Antibody Fv substitutions against a Chloroflexota BON domain-containing protein

Target sequence: MHVSIRIKGHLDPGWQEWLEGLQIVHEPDGTSRLSGTLKDQPALAGVLTKISHLSLTLLSLESSEPTHNEG

Starting Fv: VH: QVQLVESGAEVKKPGSSVKVSCKASGGTFDKFPFSWVRQAPGRGLEWMGRFFPVKGKTNYAQNFPGRVTITADKSTSTVYMELRSLTSDDTAVYYCARKTAIGGSYVWGQGTMVTVSS VL: AIRMTQSPSTLSASVGDRVTITCRASQTDTYRVAWYQQKPGKAPKLLIYDASYLRSGVPSRFSGSGSGTEFTLTISSLQPDDFATYYCQQEDPPGDYTFGQGTRLEIK

Structure prediction before any mutation:
Amino acid sequence: MHVSIRIKGHLDPGWQEWLEGLQIVHEPDGTSRLSGTLKDQPALAGVLTKISHLSLTLLSLESSEPTHNEG
Amino acid sequence: QVQLVESGAEVKKPGSSVKVSCKASGGTFDKFPFSWVRQAPGRGLEWMGRFFPVKGKTNYAQNFPGRVTITADKSTSTVYMELRSLTSDDTAVYYCARKTAIGGSYVWGQGTMVTVSS
Amino acid sequence: AIRMTQSPSTLSASVGDRVTITCRASQTDTYRVAWYQQKPGKAPKLLIYDASYLRSGVPSRFSGSGSGTEFTLTISSLQPDDFATYYCQQEDPPGDYTFGQGTRLEIK
């Protein structure tokens, strides 16, 4: 599944591996976008738990199911 | 609200070891990485290594091969840096520093002077 | 290992001057650069993180810019409190958190 998560602040990219390898991009508005492909819903729940563990403020979450013909 | 308090100044002989402590107050010890940085008198800052509690991983600067050990005691919220085989070139102030996951959130200890004299 | 090279090593300037300090990284695509100010006998003070973001409480006359291998710290109008030594630091994991060698900003 593909996910796009916005959090408040510029997240240190050194957390990328701990956050399931999601790409961390710093936005000009002072937020961070975490994006990439996660295996399933339990993997997403794990990421959200880790975000909460770091006391990060979740601003938005988008997720989509993988498709093989939406190209 | 997080404060880092380092152990007191030390005077050491060449060939010995020193172990500097860094106690964190404020209750977030086990989340965020700590670094050790030193500065010889009149010299620049030199990064020595990092302890990453959530990963249980330690990384060392390449210019201290085999001489530095960074450890931690979670029950006392304390990080340690041990430097072995001391020489006069190791005379410096040793700082611990911690940052949170978000940029701009750095906290430094007050520094520990280690003097290595013959 | 990533090397950070600062220039100049010493900079003499007067109150009111615009000054620029440069830091060059040995690797391309370095973007997590911090800038610190240090006065004698004190721990370093963070000014800029992620190349261009001002830490809360730091005066707006400080600014940072750059990407790739070249980064700058600019003080738009030098004040008496700004005479200090300045360091850049690279923090791109998993590598070393290497400091530049420092730039001493002196009153002249």

The modelled site on the target covered the strand and loop from Lys8 to Asp12, a helix from Pro13 to Trp18, and the stretches Ile24 to Pro28 and His53 to Leu56. The structures were computed, as were the outcomes, so every statement about binding is a prediction rather than a measurement.

Binder residues are marked HC or LC for heavy or light chain and numbered sequentially along each; unmarked residues are the target's. Each step was compared with the reference, the best design up to that point.

Step 1 was HC I102R, in CDR-H3, where the isoleucine lay against Gly9 and Leu56. The substitution was predicted to be deleterious. The variant could not be placed reliably on the target, so its contacts were unknown, but a long, charged side chain probably suited this nonpolar spot poorly.

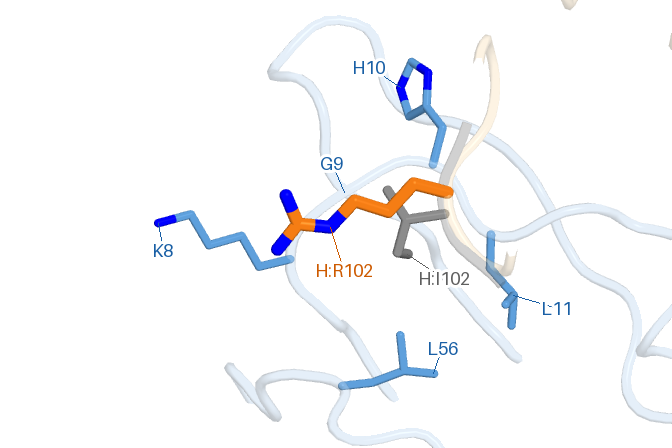
HC I102R near Lys8, Gly9, His10, Leu11 and Leu56, with the old side chain gray, the new one orange and target residues blue. These views use one predicted model apiece and draw its polar contacts as dashes; the text counts only contacts that most of the models share.

Step 2, LC R32V, replaced a CDR-L1 arginine that formed a salt bridge with Asp12 and touched Pro13. It was predicted to be neutral, and the reference stayed. Valine made no consistent contact. The bridge apparently added little in this design, perhaps because HC Lys99 also paired with Asp12.

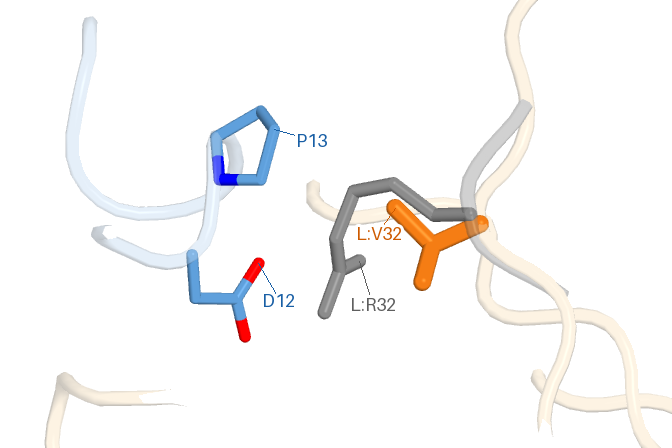
LC R32V beside Asp12 and Pro13.

In step 3, HC A101D changed a CDR-H3 alanine that touched Trp15 and shared a backbone hydrogen bond with Asp12. The modelled interaction got weaker. No dependable pose emerged, though a carboxylate would likely pay a price for shedding water among the neighbouring Leu11, Trp15, Leu54 and Leu56.

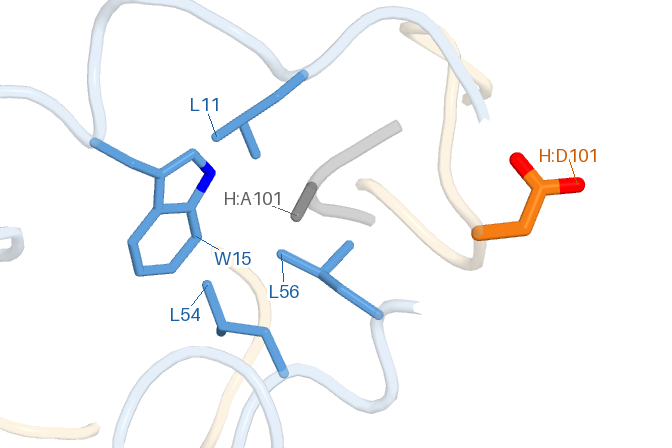
HC A101D laid onto the earlier design's pose, with Leu11, Trp15, Leu54 and Leu56.

Step 4 was HC V54A, shortening a CDR-H2 valine that rested on Trp15 and Trp18. Predicted binding was about the same, and the valine was retained. Alanine had no lasting contact, and HC Lys31 lost its hydrogen bond to Ser55, suggesting that these interactions were peripheral.

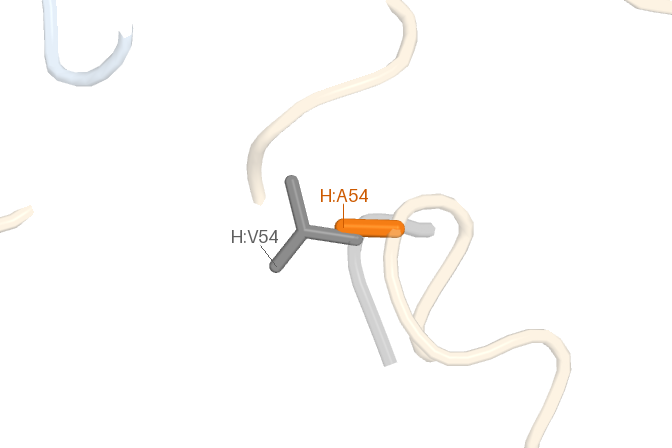
HC V54A with the old binder laid onto the new pose and no target residue close enough to be drawn.

Step 5, HC A101I, returned to the alanine that touched Trp15 and bonded to the Asp12 backbone. The modelled interaction got much stronger, and this variant became the reference. Isoleucine kept both contacts. Elsewhere, HC Lys57 gained a salt bridge with Glu17, HC Ile102 reached His10, and LC Arg32 hydrogen-bonded to the Ile24 backbone. The larger hydrocarbon side chain probably filled the hydrophobic patch better and settled the surrounding loops.

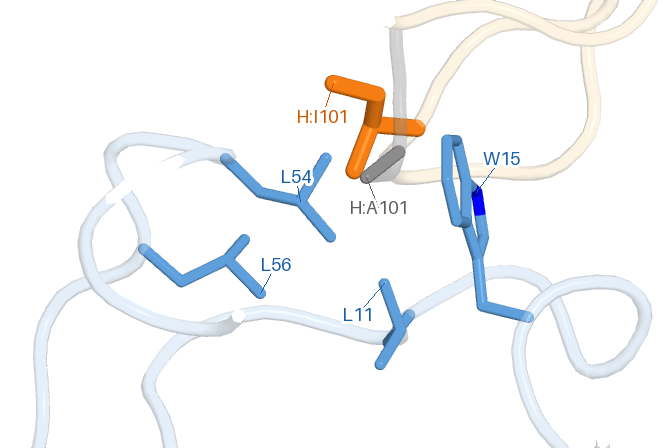
HC A101I among Leu11, Trp15, Leu54 and Leu56.

Step 6 introduced HC K55Y in CDR-H2, where the lysine lay along Trp18. It was predicted to impair binding. Tyrosine still touched Trp18, and HC Phe52 gained contact with Gly14, so the contacts did not explain the result. Losing a positive charge near Glu17 may have mattered.

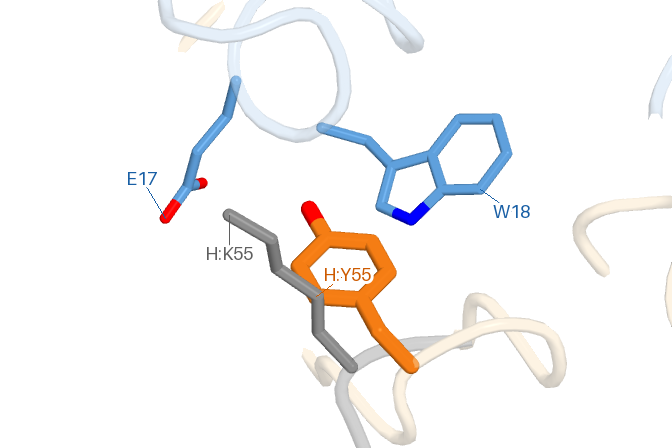
HC K55Y next to Glu17 and Trp18.

In step 7, HC F52Q replaced the CDR-H2 phenylalanine that sat against Trp15 and Trp18. The modelled interface deteriorated. Glutamine only grazed Gly14. HC Lys31 and HC Phe32 picked up contacts with Trp18 and Trp15, respectively, but HC Lys55 left Trp18 and the hydrogen bonds to the His53 and Ile24 backbones disappeared. A flexible amide was probably a poor stand-in for a ring against two tryptophans.

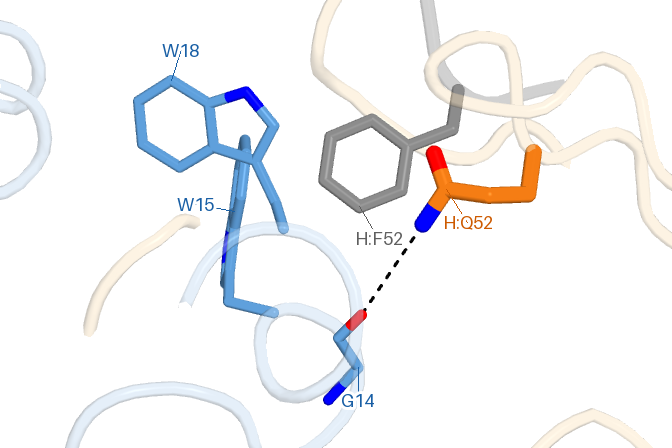
HC F52Q with Gly14, Trp15 and Trp18.

Step 8 was HC P33F, at a CDR-H1 proline that touched Trp15. The substitution was predicted to be beneficial and joined HC A101I in the reference. Phenylalanine covered both Gly14 and Trp15, while HC Ile101 lost its direct contact with Trp15. Because glycine has no side chain, the broad ring could presumably lie close against the helix.

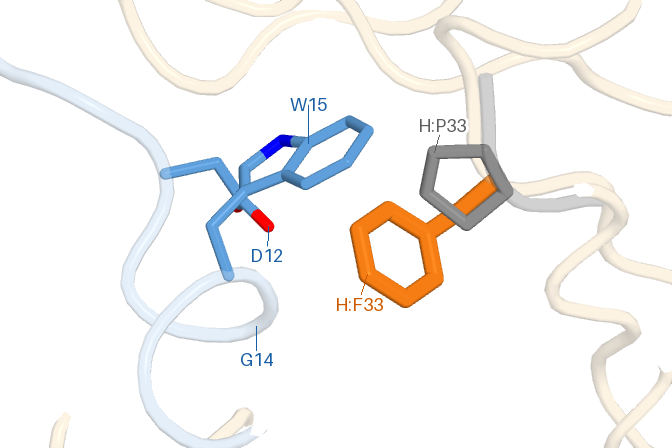
HC P33F near Asp12, Gly14 and Trp15.

Step 9, HC I101P, altered the isoleucine whose remaining contact was the backbone hydrogen bond with Asp12. The modelled interaction got weaker. Proline kept that bond and touched Trp15 and Leu54, and HC Lys31 switched its hydrogen bond from His53 to Ser55. However, HC Phe33 left Gly14 and LC Arg32 lost its bond to Ile24. The rigid ring may have reshaped the loop at its neighbours' expense.

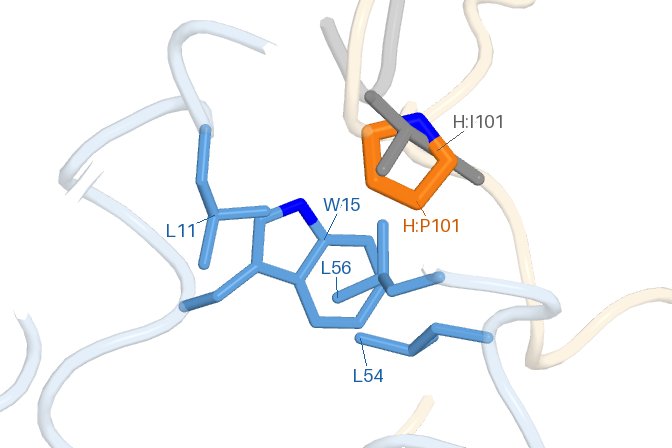
HC I101P among Leu11, Trp15, Leu54 and Leu56.

Step 10 tried HC F52L at the phenylalanine spanning Trp15 and Trp18. This was predicted to be deleterious. Leucine reached only Trp15, although HC Lys31 gained a hydrogen bond to Ser55. Taken with the glutamine result, this suggested that the position needed the breadth of an aromatic ring as well as hydrophobicity.

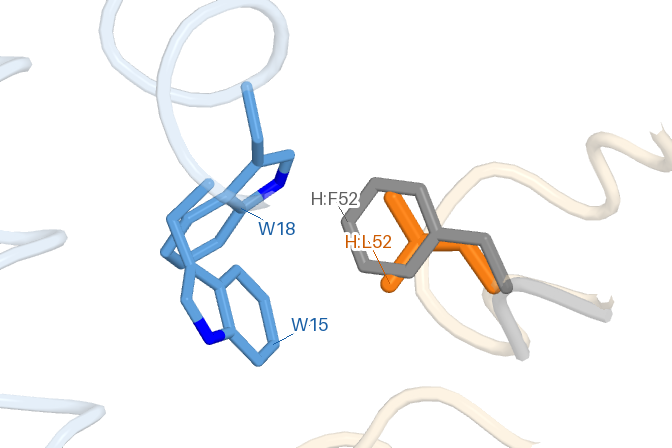
HC F52L beside Trp15 and Trp18.

In step 11, HC K31N replaced a CDR-H1 lysine that touched His53 and Leu54 and hydrogen-bonded to the His53 backbone. The modelled interface was essentially unchanged, and lysine stayed. Asparagine also hydrogen-bonded to His53 and touched Leu54, so the charge seemed dispensable.

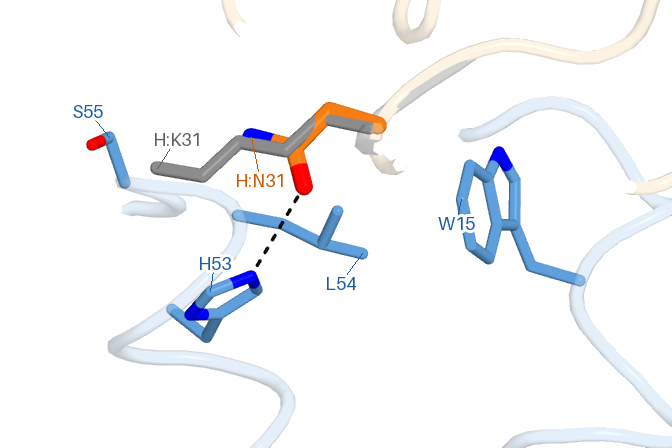
HC K31N with Trp15, His53, Leu54 and Ser55.

Step 12 was LC Y53M, in CDR-L2. The tyrosine lay against His10, His26, Glu27 and Pro28 and hydrogen-bonded to the His26 backbone. The change was predicted to impair binding. Methionine merely brushed His10 and Pro28, and LC Tyr49 lost contact with His26. A thin, flexible chain probably could not replace the flat ring and its hydroxyl.

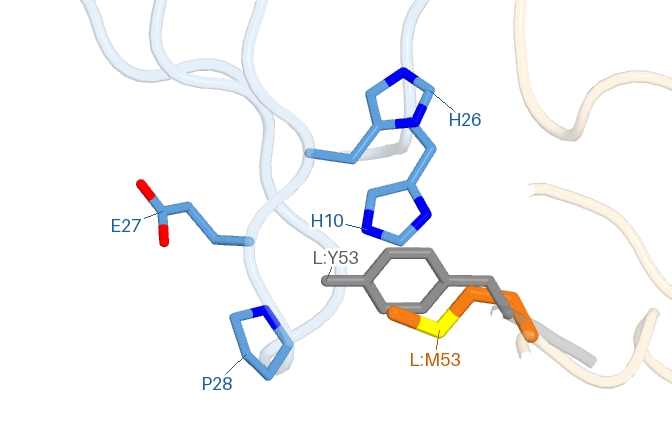
LC Y53M with His10, His26, Glu27 and Pro28.

Step 13, LC Y49A, removed a framework tyrosine that hydrogen-bonded to His10 and touched both it and His26. The modelled interface deteriorated. Alanine made no regular contact, LC Tyr53 lost its packing and hydrogen bond with His26, and a salt bridge between HC Lys55 and Glu17 disappeared. The two tyrosines appeared to support each other against the histidines.

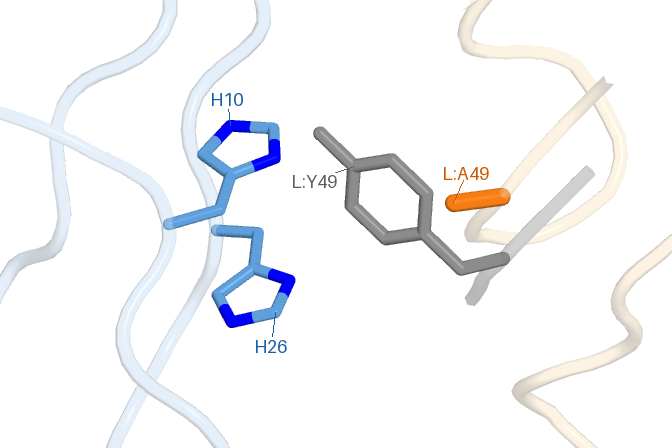
LC Y49A near His10 and His26.

Step 14 repeated LC R32V on the current reference, where the arginine touched Pro13 and hydrogen-bonded to the Ile24 backbone. The modelled interaction got much weaker. Valine kept only the Pro13 contact, and LC Glu91 now sat close to Asp12, a pairing of like charges. Unlike in step 2, the arginine had a backbone bond to lose, and it may also have offset the two acids. Its value evidently depended on the rest of the design.

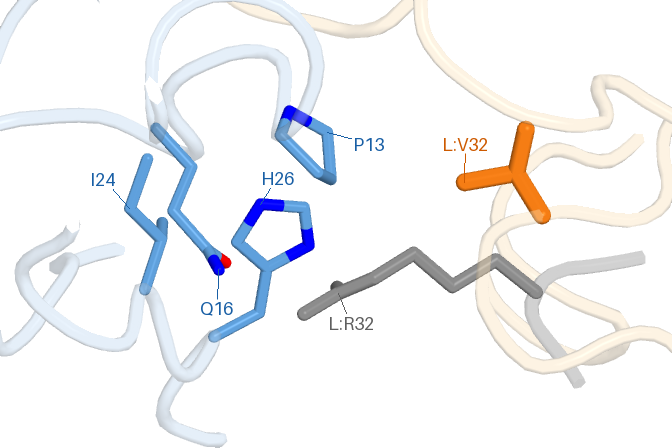
LC R32V with Pro13, Gln16, Ile24 and His26.

In step 15, HC I102P replaced an isoleucine that by then touched Gly9, His10, Leu11 and Leu56. It was predicted to be strongly deleterious, and no trustworthy pose was found. Proline may have both removed packing and distorted the backbone between HC Ile101 and HC Gly103, which hydrogen-bonded to the target's main chain.

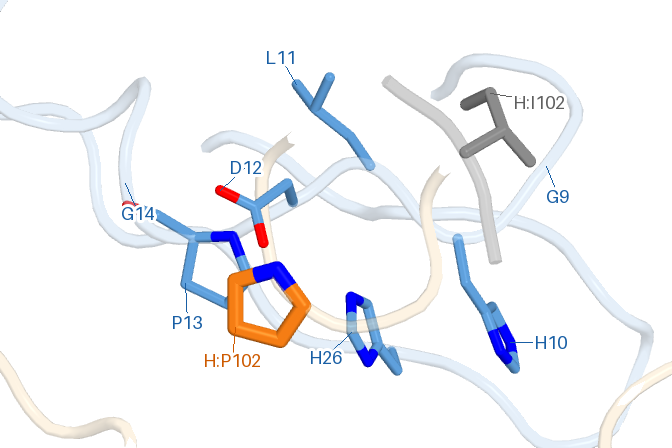
HC I102P laid onto the earlier design's pose, with Gly9 through Gly14 and His26.

Step 16 was LC P93Y, at a CDR-L3 proline resting on Pro13 and Gly14. The modelled interface deteriorated sharply. Tyrosine touched the same residues, but HC Phe33 came off Trp15, HC Lys55 lost its bridge to Glu17, and LC Tyr49 lost its hydrogen bond to His10. The bulky ring may have shifted the helix against both chains.

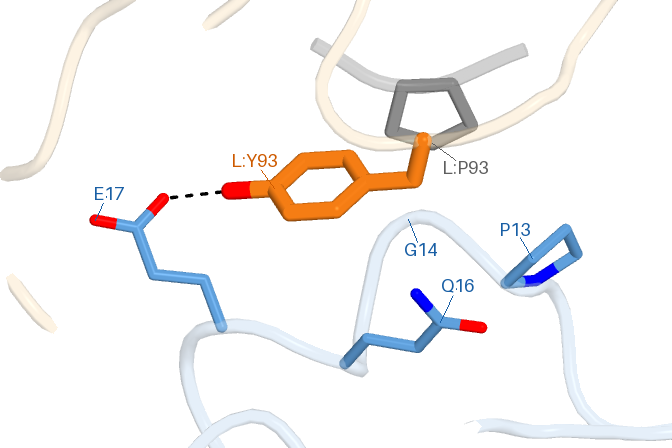
LC P93Y beside Pro13, Gly14, Gln16 and Glu17.

Step 17, LC P93N, put a small polar residue in place of the same proline on Pro13 and Gly14. It was predicted to impair binding. Asparagine held no steady contact, and LC Tyr53 lost touch with Glu27. Both variants at this position suggested that proline's compact shape and stiff backbone suited the start of the helix.

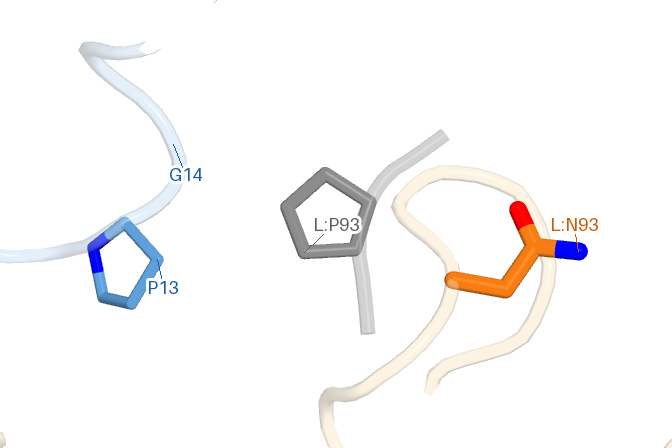
LC P93N near Pro13 and Gly14.

Step 18 was HC I101T, again at the isoleucine bonded to the Asp12 backbone. The modelled interaction got far weaker. Threonine kept that bond and HC Lys31 gained one to Ser55, but both LC tyrosines lost packing on His26, and LC Tyr53 also left Glu27. Threonine is branched like isoleucine, so its smaller size and polar hydroxyl were the likely liabilities.

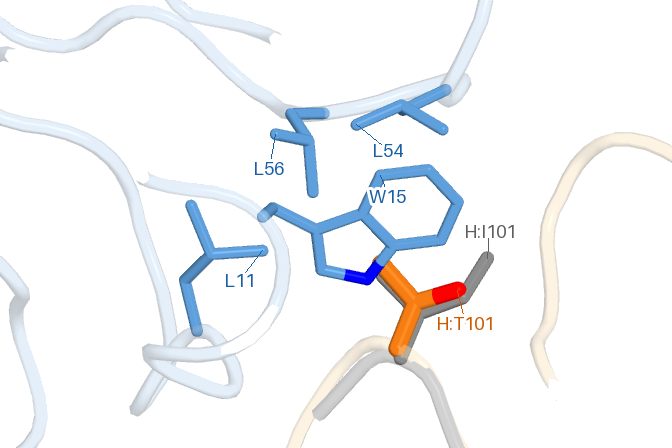
HC I101T among Leu11, Trp15, Leu54 and Leu56.

The best design overall was HC P33F + A101I, with the LC unchanged. Its predicted binding was far stronger than that of the starting Fv, and its interface was modelled with moderate confidence.

Final Fv: VH: QVQLVESGAEVKKPGSSVKVSCKASGGTFDKFFFSWVRQAPGRGLEWMGRFFPVKGKTNYAQNFPGRVTITADKSTSTVYMELRSLTSDDTAVYYCARKTIIGGSYVWGQGTMVTVSS VL: AIRMTQSPSTLSASVGDRVTITCRASQTDTYRVAWYQQKPGKAPKLLIYDASYLRSGVPSRFSGSGSGTEFTLTISSLQPDDFATYYCQQEDPPGDYTFGQGTRLEIK

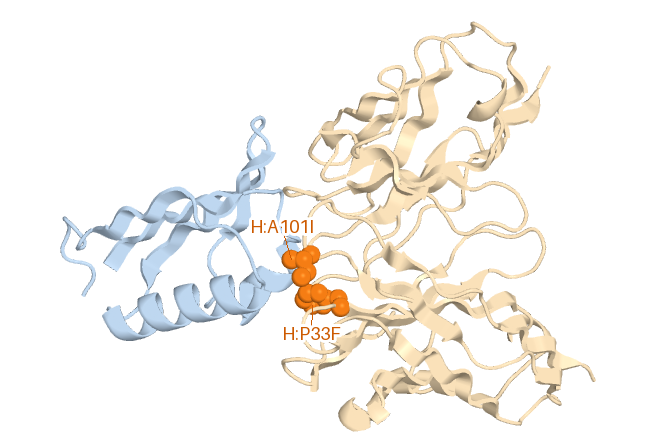
The final complex, with the target pale blue, the binder pale orange and the side chains that differ from the start as orange spheres.

The predictions favored a nonpolar CDR-H3, with isoleucine at HC 101 and 102 near Leu11 and Leu56, and backbone hydrogen bonds from HC 101 and 103 to Asp12 and His10. On the helix, they favored phenylalanine at HC 33 over Gly14 and Trp15, phenylalanine at HC 52 across both tryptophans, and proline at LC 93 on Pro13 and Gly14. Tyrosines at LC 49 and 53 carried the patch around His10 and His26. Lysine at HC 55 near Glu17 was preferred, as was arginine at LC 32 once it reached Ile24, whereas HC 31 and 54 each tolerated the smaller residue tried. The changes to avoid, by these predictions, were charge or proline at HC 101 and 102, a polar side chain at HC 101, loss of any of these aromatic rings, and a bulky or polar replacement at LC 93.